# Reading an antibody interface on a bacterial nucleotidyl transferase domain

A phenylalanine at the start of a helix marks this site on a bacterial polymerase nucleotidyl transferase domain-containing protein. Several loops of an antibody Fv gather around its ring, while others reach along the helix and toward a nearby strand.

Target sequence: MIAQKSDKTGYTKPSQTENMLHLSTVPHQAIEAFCRKHHVRRLSLFGSAARGELRPESDVDVLVEFQAEARVGFLELSRMQRELTEIFHRPVDLVPRAGLKPAIREQILEEEVVLYAA

Starting Fv: VH: EVQLVESGGGLVQPGGSLRLSCAASGFTPGNYYQNWVRQAPGKGLEWVGEIMAMNKVETTHYAESVKGRFTISRDDSKNSLYLQMNSLKTEDTAVYYCARLGAFYSDDDDDDYGMMPWGQGTTVTVSS VL: DIVMTQTPLSLSVTPGQPASISCKSSQSLLLSTGGSDLNWVLQKPGQSPQRLIYEASKRASGVPDRFSGSGSGTDFTLKISRVEAEDVGVYYCMQVYPGQTFGQGTKLEIK

In silico complex, binder last:
């Protein structure tokens, strides 16, 4: 049982947890304040952070969906990405849900880990 | 120094094709929102099309007058954007500019956001 | 489609006197952060456009402080406190996302 959790094949190693983003370390109050400030309806992790496989050199992939009434310009998106980088203490790739490329949409929506929902 | 340089303009017959380039330098490649803007002789500025390029997102939109004839594409290895213009018409005669919106970070405490400095443009003449 | 309407379309100004240009948008440009996404550019004779004002009121680097922008939402103003000969050209207001749309331009001349 323990060997199966530790990846018996040696492919997924326990040492990878030292390089992973842990959901328990996410500052949820800061995330909530950010989402209210920017009129976010839903904020999620996807990619390696959502799978527990984040490497030290990788960006944290964050998916954002805005409330219907929000007006968000491109410069505002850039400022939001910087704010999230400060919250996570890691580089963040901020991706609007409306702009997801079709080729990757289903995978991202299946793997997402919700951080905030209004 | 942040800089955008347009190139590839020239004289072309109606119905012909031309490919414009917009090379960016002076900042790290990343997310950007870029527009192609044109100015017919003696006229004002007119938007042609846009590309929003983010890591997982790439979308393009075009003015109705060029939709179906013009295509924006990118080559990240050259930090360049292209405007492929097909089925050209005499009313496409203009100086073409690329205009990029992005974050500009300096070493002082102030962040600078906005449109990058405009280049000199490239001239397209469509004439028989 | 956001329509940008400038008035006047032409100004003739004595050097040293003030000038004022109005820009109205058909839809609010107010951002969720409280700023307004409205820009001003100047195209001097024979030159490409140059940026003057962004986010309604912020001067771009190198722009003299005699230029100021104001307004919010749908109504915006560019003011030049003391017009100089080098200020001759066509002034455009514009919004930049989504899609980039321009006012018709205001030609400023010295009389």
């Amino acid at each position: 049982m323990i060997a199966q959790k530790s990846d018996k094949t040696g492919y997924t190693k326990p040492s990878q947890t030292e390089n992973m983003l842990h959901l328990s370390t996410v500052p949820h109050q800061a995330i909530e304040a950010f989402c209210r400030k920017h009129h976010v309806r839903r904020l999620s992790l996807f990619g390696s952070a959502a799978r527990g496989e984040l490497r030290p050199e990788s960006d944290v992939d964050v998916l954002v969906e805005f409330q219907a009434e929000a007006r968000v310009g491109f410069l505002e998106l850039s400022r939001m990405q910087r704010e999230l980088t400060e919250i996570f203490h890691r580089p963040v790739d901020l991706v609007p849900r409306a702009g997801l490329k079709p080729a990757i949409r289903e995978q991202i929506l299946e793997e997402e880990v919700v951080l905030y929902a209004a | 120094e942040v800089q955008l340089v347009e190139s590839g303009g020239g004289l072309v017959q109606p119905g012909g094709s031309l490919r414009l380039s917009c090379a960016a330098s002076g900042f790290t490649p990343g997310n950007y929102y870029q527009n192609w803007v044109r100015q017919a002789p003696g006229k004002g500025l007119e938007w042609v099309g846009e590309i929003m390029a983010m890591n997982k997102v790439e979308t393009t939109h075009y003015a109705e007058s060029v939709k179906g004839r013009f295509t924006i594409s990118r080559d990240d290895s050259k930090n360049s954007l292209y405007l492929q213009m097909n089925s050209l018409k005499t009313e496409d005669t203009a100086v073409y500019y690329c205009a990029r919106l992005g974050a500009f970070y300096s070493d002082d405490d102030d962040d600078d956001y906005g449109m990058m400095p405009w280049g000199q443009g490239t001239t397209v003449t469509v004439s028989s | 489609d956001i329509v940008m309407t400038q008035t006047p379309l032409s100004l003739s100004v004595t050097p040293g006197q003030p000038a004022s240009i109005s820009c109205k948008s058909s839809q609010s440009l107010l951002l969720s952060t409280g700023g307004s996404d409205l820009n001003w550019v100047l195209q001097k004779p024979g030159q490409s456009p140059q940026r003057l004002i962004y986010e309604a009121s912020k001067r771009a680097s190198g722009v003299p402080d005699r230029f100021s922008g104001s307004g919010s939402g749908t109504d915006f103003t560019l003011k030049i406190s003391r017009v100089e000969a080098e200020d001759v050209g066509v002034y455009y207001c514009m919004q930049v996302y989504p899609g980039q749309t321009f006012g018709q331009g205001t030609k400023l001349e010295i009389k």

Every structure and every shift in binding described here comes from computation, with no measurement to confirm it.

Binder residues carry the prefix VH or VL, and unprefixed residues, such as that phenylalanine, Phe74, belong to the target. Numbering runs sequentially along each chain and follows no antibody scheme. Each variant is built on and compared with the incumbent, the best design so far.

## CDR-H3, CDR-H1 and the VL loops along the Phe74 helix

VH Tyr105Asp replaces a CDR-H3 tyrosine that rests against Arg82. Predicted affinity hardly moves, and the starting design remains the incumbent. The aspartate finds no lasting partner, and VL Thr33 loses a backbone hydrogen bond to Glu76. An acid might have paired with the arginine, but no salt bridge appears, and the ring's contact seems to be worth little.

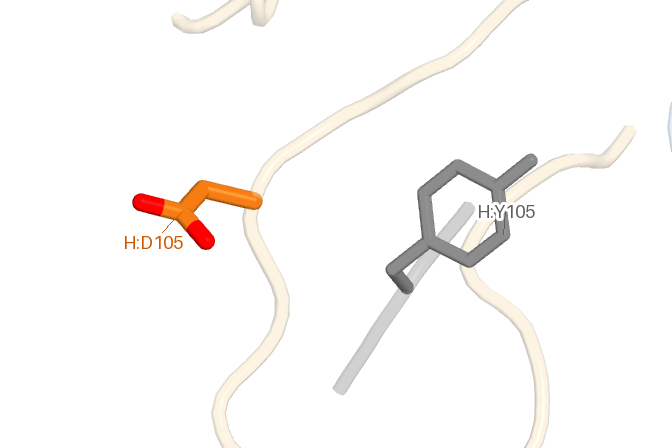
VH Tyr105Asp, with the old binder laid onto the new pose, shows the old side chain in gray and the new in orange, while target residues, blue in close-ups, are too distant to appear. Only one of the repeated predictions is pictured each time, with dashes for its possible hydrogen bonds; the description keeps to bonds found in a majority of the models.

VH Tyr33Ser shrinks a CDR-H1 residue lying against Phe74, and VL Leu31Asp puts an acid in CDR-L1 where leucine only grazes Arg71, Gly73 and Glu76. Predicted affinity rises sharply, and both substitutions pass into the new incumbent.

The pose shifts. VH Ser33 still touches Phe74, and VL Asp31 forms a salt bridge with Arg79, despite lying against the like-charged Glu76. Hydrogen bonds rearrange too: VL Ser32 gains one to His38 and loses its backbone pairing with Arg71, while VH Glu58 pairs its backbone with Gly99. The new charge pair may help, as may the room freed beside Phe74, but their effects cannot be separated.

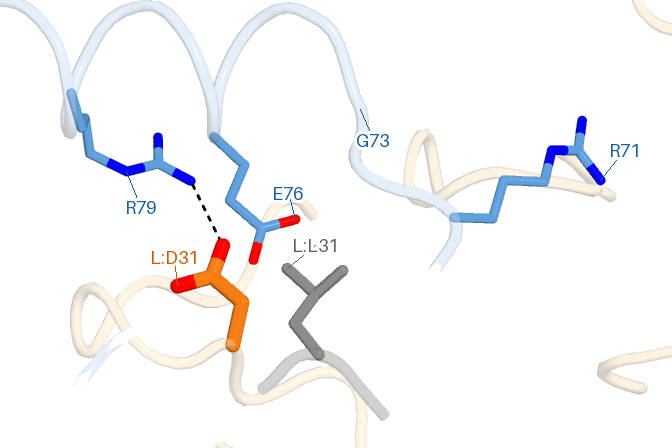
VL Leu31Asp is shown with target Arg71, Gly73, Glu76 and Arg79.

The next variant combines VH Pro29Ser, VL Thr33Asp and VL Asp37Tyr. The CDR-H1 proline has no stable target contact. In CDR-L1, the threonine lies against His38 and Arg79, while the aspartate touches Leu75 and forms a salt bridge with Arg79. This combination is predicted to bind far worse and is dropped.

VL Asp33 pairs with Lys37 but sits near the acidic Glu83. VL Tyr37 hydrogen-bonds to Arg79 and the Glu76 backbone, without the salt bridge. Charge repulsion and the lost pairing with Arg79 are plausible costs, and removing proline may also loosen CDR-H1.

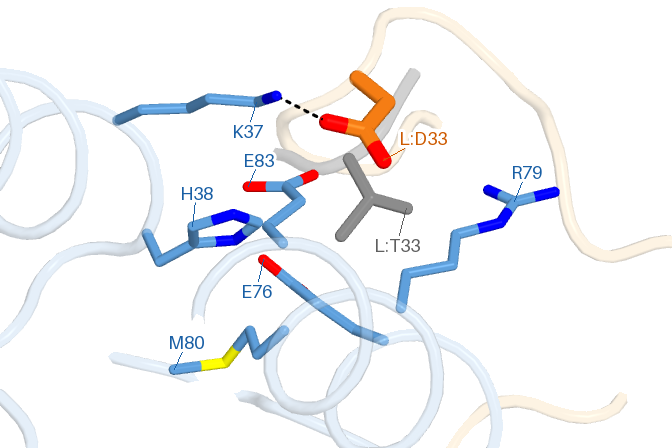
VL Thr33Asp appears among target Lys37, His38, Glu76, Arg79, Met80 and Glu83.

VH Leu101Met alters a CDR-H3 residue touching Phe74 and Leu75, while VL Asp31Glu lengthens the acid beside Glu76 and Arg79. Predicted affinity falls, so neither is kept. The glutamate preserves the aspartate's contacts, including the salt bridge, but the methionine reaches only Leu75. Poorer packing around Phe74 could be responsible, as could the cost of ordering two more flexible side chains.

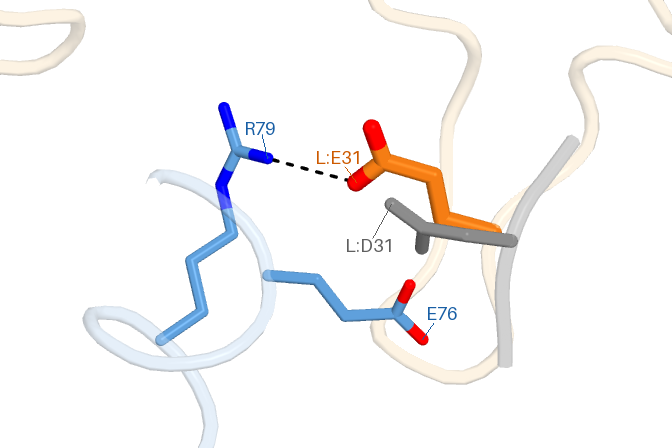
VL Asp31Glu is drawn beside target Glu76 and Arg79.

VH Asn31Asp adds a charge to a CDR-H1 position against Phe74, and VL Pro98Thr replaces a CDR-L3 proline resting on Arg71 and Gly73. The pair is predicted to bind worse, and the incumbent stands. VH Asp31 still meets Phe74, whereas VL Thr98 retains only Arg71, and contacts rearrange in CDR-H2. A charge beside a nonpolar ring may be costly to strip of water, and proline's rigidity may help shape CDR-L3.

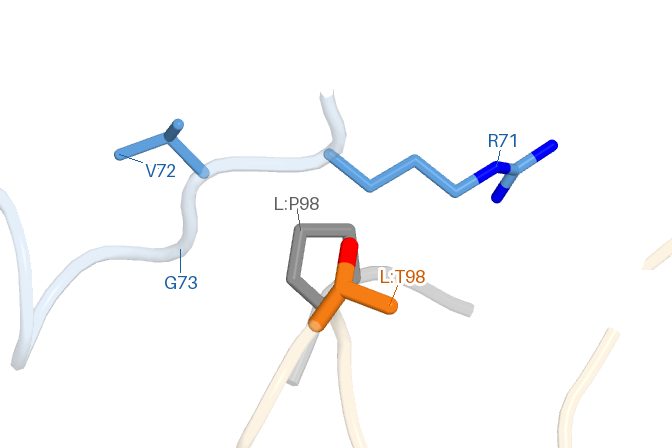
VL Pro98Thr is shown with target Arg71, Val72 and Gly73.

## CDR-H2 and the nonpolar surfaces it faces

VH Lys56Glu comes with VL Asp31Tyr. The CDR-H2 lysine lies against Phe46, Ile104 and Ile108 and shares a backbone hydrogen bond with Lys101, while the aspartate pairs with Arg79. Predicted affinity falls steeply, and both substitutions are discarded.

In the shifted pose, VH Glu56 has no steady partner, and neighboring hydrogen bonds to Asp93 and Gly99 disappear. VL Tyr31 touches Leu75, Glu76 and Arg79 but cannot form a salt bridge. The penalty may come from that lost pairing, from bringing an acid toward a nonpolar patch, or from both.

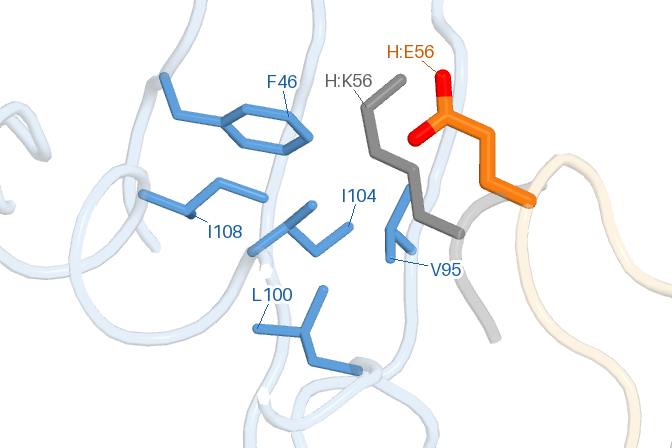
VH Lys56Glu is drawn with target Phe46, Val95, Leu100, Ile104 and Ile108.

VH Val57Ile adds one carbon to a side chain nestled against Pro96, Gly99 and Leu100. The variant is predicted to bind worse, so valine stays. Isoleucine keeps Pro96 and Gly99 but misses Leu100, and VH Met54 comes away from Pro96. The fit appears close enough that even a conservative enlargement displaces the loop.

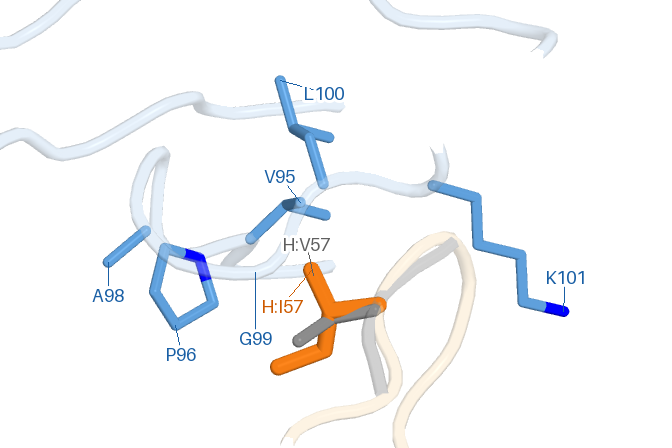
VH Val57Ile appears beside target residues including Pro96, Gly99 and Leu100.

VH Val57Asp puts an acid at that same position, and VL Thr33Val swaps a hydroxyl for a methyl beside His38 and Arg79. Predicted affinity falls a long way, leaving the incumbent in place. The complex cannot be modelled with confidence, so there are no new contacts to interpret. A carboxylate would probably suit the nonpolar surface around Pro96 poorly, though the VL change may contribute.

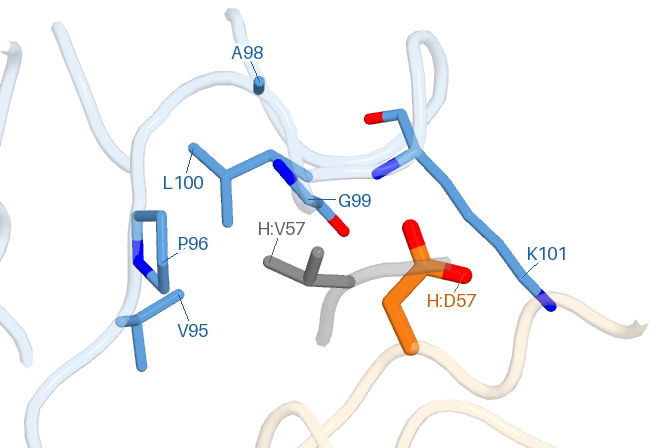
VH Val57Asp is shown with target Val95, Pro96, Ala98, Gly99, Leu100 and Lys101.

VH Met52Ser shortens a CDR-H2 side chain that leans on Phe74. With this change the Fv is predicted to bind worse, and methionine is retained. Serine makes no lasting contact, VH Leu101 loses Phe74, and VH Val57 loses Leu100. A new salt bridge between VH Lys56 and Asp93 apparently fails to compensate, which suggests that methionine's nonpolar reach supports the packing around the ring.

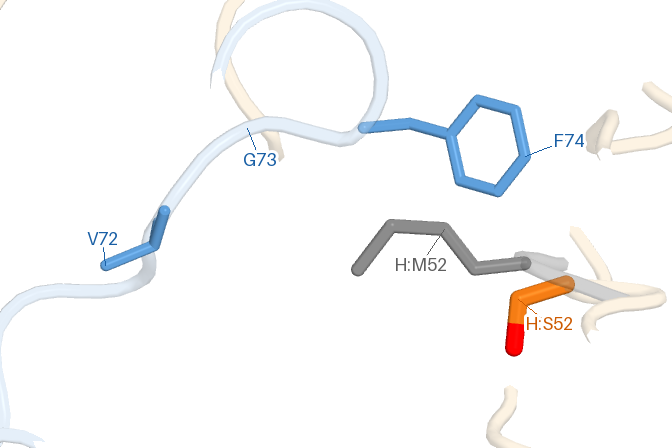
VH Met52Ser is drawn with target Val72, Gly73 and Phe74.

## Binder glycines near Leu75 and Arg79

VH Gly114Leu adds a side chain where CDR-H3 just brushes Leu75. Predicted affinity falls, and the glycine stays. The leucine gains no steady hold on the target, while VH Met54 loses Leu77 and VH Asn55 trades its hydrogen bond to Asp93 for a backbone bond to Lys101. The loop may need glycine's small size or backbone freedom here.

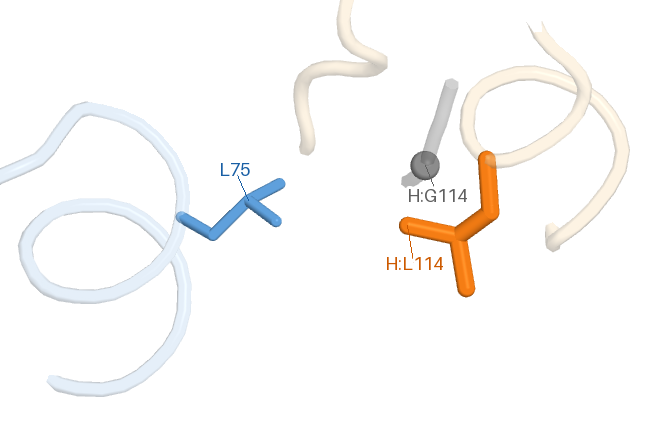
VH Gly114Leu is shown near target Leu75.

VL Gly35Ile adds a side chain where CDR-L1 just brushes Arg79. This variant is predicted to bind better and becomes the incumbent. Isoleucine now lies against Arg79, and since it is the only substitution, the gain belongs to it. Arginine has a hydrocarbon stem as well as a charged tip, so nonpolar packing probably complements the salt bridges already present. VH Tyr113 loses Phe74 here, as it does in several poorer variants, so that contact alone is a weak guide.

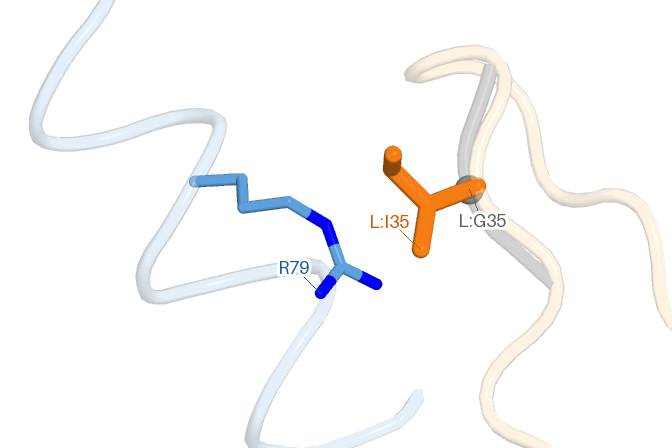
VL Gly35Ile is shown beside target Arg79.

## The VH loops around Phe74, Gln81 and the strand

VH Ser33Leu, VH Lys56Gly and VH Ser106Gly arrive together. The first serine touches Phe74, the lysine meets Phe46, Lys101, Ile104 and Ile108, and the CDR-H3 serine has no regular partner. Predicted affinity rises, and all three are carried forward.

VH Leu33 lies against Phe74, and neither glycine holds a target contact. VH Asn55 exchanges its hydrogen bond to Asp93 for bonds to Gln81 and the Leu94 backbone. Leucine may cover the ring without tyrosine's bulk, and glycine may let CDR-H2 settle differently, but no substitution is isolated. The lysine's contacts look dispensable in this setting, so their loss alone is unlikely to explain the earlier result with VH Lys56Glu.

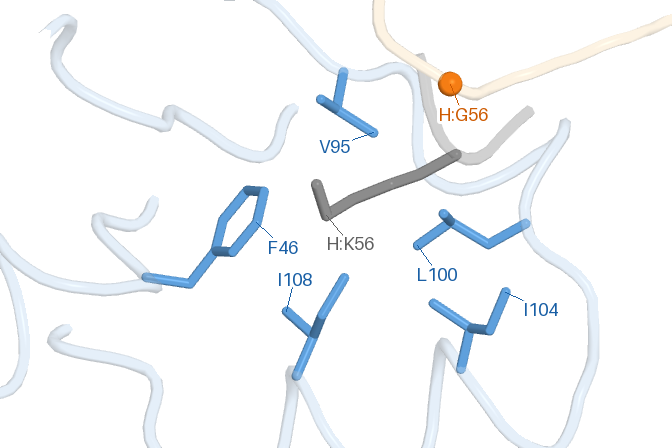
VH Lys56Gly appears with target Phe46, Val95, Leu100, Ile104 and Ile108.

VH Asn55Ile removes the amide that now bonds to Gln81 and the Leu94 backbone and rests against Asp93. Predicted affinity is about level, and asparagine remains. Isoleucine only skims Val95, but VH Gly56 gains a backbone hydrogen bond with Lys101, and VH Met54 moves from Leu77 to Pro96. These adjustments may offset the loss. Hydrogen bonds can also be worth little when water offers similar ones.

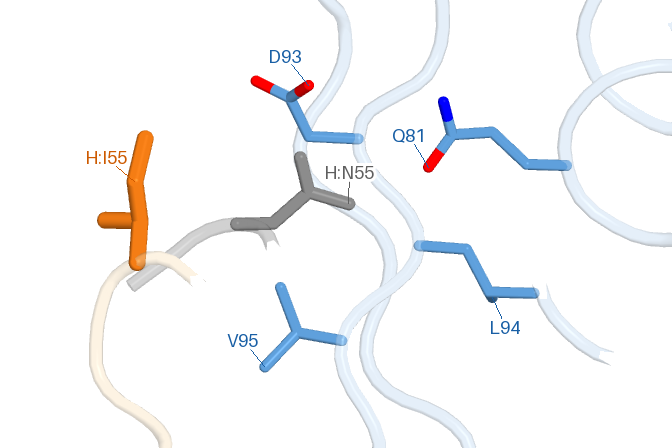
VH Asn55Ile is drawn with target Gln81, Asp93, Leu94 and Val95.

## CDR-H1, CDR-H3 and CDR-L1 along the helices

VH Tyr32Asp replaces a CDR-H1 ring in glancing contact with Phe74, and VH Asp111Gln neutralizes a CDR-H3 acid with no stable partner. The variant is predicted to bind about as well as the incumbent and is not adopted. VH Asp32 still only grazes Phe74 and VH Gln111 remains unengaged, although VH Met54 picks up Gln81. Both positions seem too peripheral to matter much.

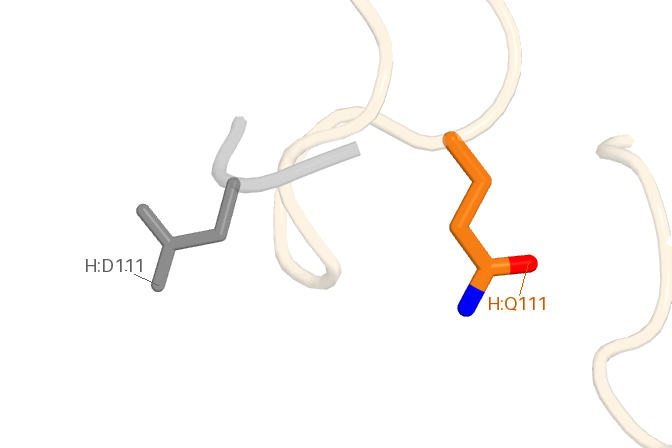
VH Asp111Gln is shown with the old binder laid onto the new pose and no target residue near enough to draw.

In CDR-H3, VH Phe104Trp enlarges a ring that skims Arg82, and VH Tyr105Val shrinks one that by now has no persistent contact. Predicted affinity holds steady, and neither is kept. The new side chains both fail to engage the target, suggesting that this stretch contributes little directly.

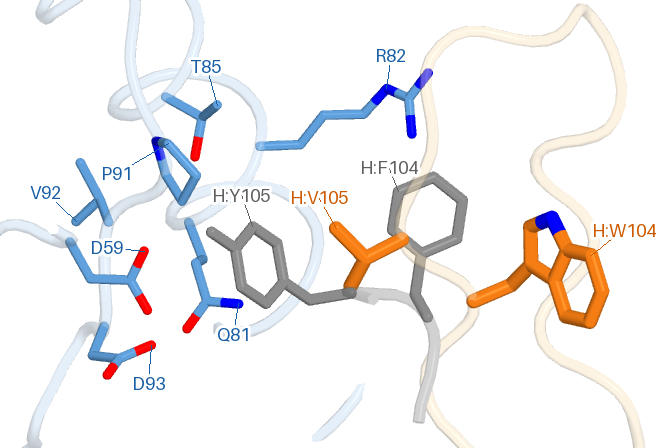
VH Phe104Trp and VH Tyr105Val appear with target residues including Gln81, Arg82, Thr85 and Asp93.

Another variant joins VH Tyr32Asn, VH Gly102Arg and VH Tyr105Val. The first two positions lightly touch Phe74, and the third is unengaged. There is no appreciable change in predicted affinity, so the incumbent stays. The new residues repeat the same sparse pattern, while VH Met54 gains Gln81 and VH Leu101 loses Leu75. Even arginine seems to be accommodated, perhaps because it can extend into solvent.

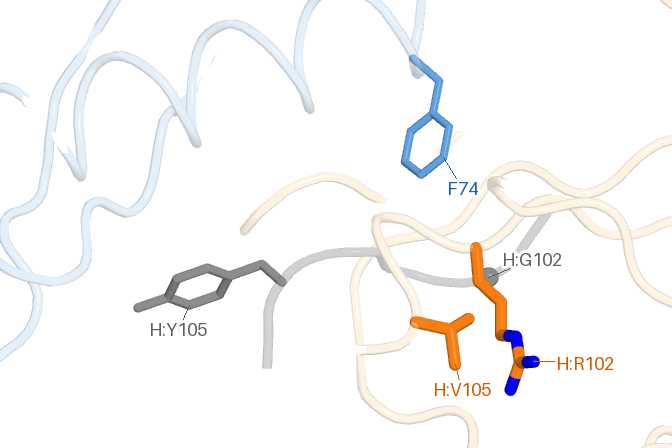
VH Tyr105Val and VH Gly102Arg are shown with target Phe74, with the old binder laid onto the new pose.

VH Asn31Met changes a neighbor of Phe74, and VL Thr33Tyr enlarges the residue against His38 and Arg79. Predicted affinity is essentially unchanged, and neither substitution is taken up.

Methionine reaches Phe74, Ser78 and Gln81. Tyrosine spreads across Lys37, His38, Glu76, Arg79, Met80 and Glu83, hydrogen-bonding to His38, Glu83 and the backbones of Arg79 and Met80. These richer contacts do not explain the flat outcome, though the cost of burying polar groups might cancel their benefit.

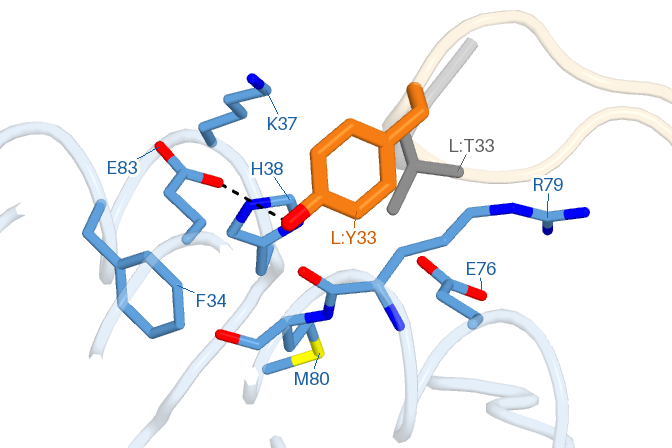
VL Thr33Tyr is drawn among target Phe34, Lys37, His38, Glu76, Arg79, Met80 and Glu83.

## The whole interface

The best design overall carries VH Tyr33Leu (by way of serine), VH Lys56Gly, VH Ser106Gly, VL Leu31Asp and VL Gly35Ile. It is predicted to bind far better than the starting Fv, and its interface is modelled with confidence.

Final Fv: VH: EVQLVESGGGLVQPGGSLRLSCAASGFTPGNYLQNWVRQAPGKGLEWVGEIMAMNGVETTHYAESVKGRFTISRDDSKNSLYLQMNSLKTEDTAVYYCARLGAFYGDDDDDDYGMMPWGQGTTVTVSS VL: DIVMTQTPLSLSVTPGQPASISCKSSQSLLDSTGISDLNWVLQKPGQSPQRLIYEASKRASGVPDRFSGSGSGTDFTLKISRVEAEDVGVYYCMQVYPGQTFGQGTKLEIK

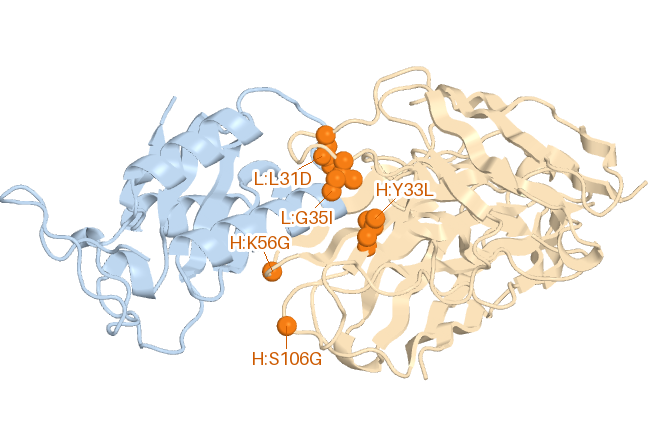
The final complex shows the target in pale blue and the binder in pale orange, with side chains that differ from the start as orange spheres.

The predictions favor a largely nonpolar cradle for Phe74 and Leu75, built from VH Leu33, VH Met52, VH Leu101, VH Tyr113 and VL Val96. Around Arg79 they favor short acids, VL Asp31 and VL Asp37, backed by the packing of VL Ile35. On the flanks, compact VH Val57 fits against Gly99 and Leu100, VL Ser32 hydrogen-bonds to His38 and Glu76, and VL Pro98 meets Arg71 and Gly73. The clearest evidence is for VH Met52, VH Val57, VH Gly114 and VL Ile35, each tested alone, while the other preferences rest on combined substitutions or modelled contacts.

The same predictions argue against shortening VH Met52 or enlarging VH Val57 and VH Gly114. Less directly, they disfavor acids at VH positions 31, 56 and 57 or VL position 33, and replacing either aspartate that pairs with Arg79. VH positions 32, 55, 102, 104, 105 and 111 tolerate the changes tried but offer no predicted gain. On this target, side chains matched in size and charge to the surroundings of Phe74 and Arg79 are expected to help more than simply adding contacts.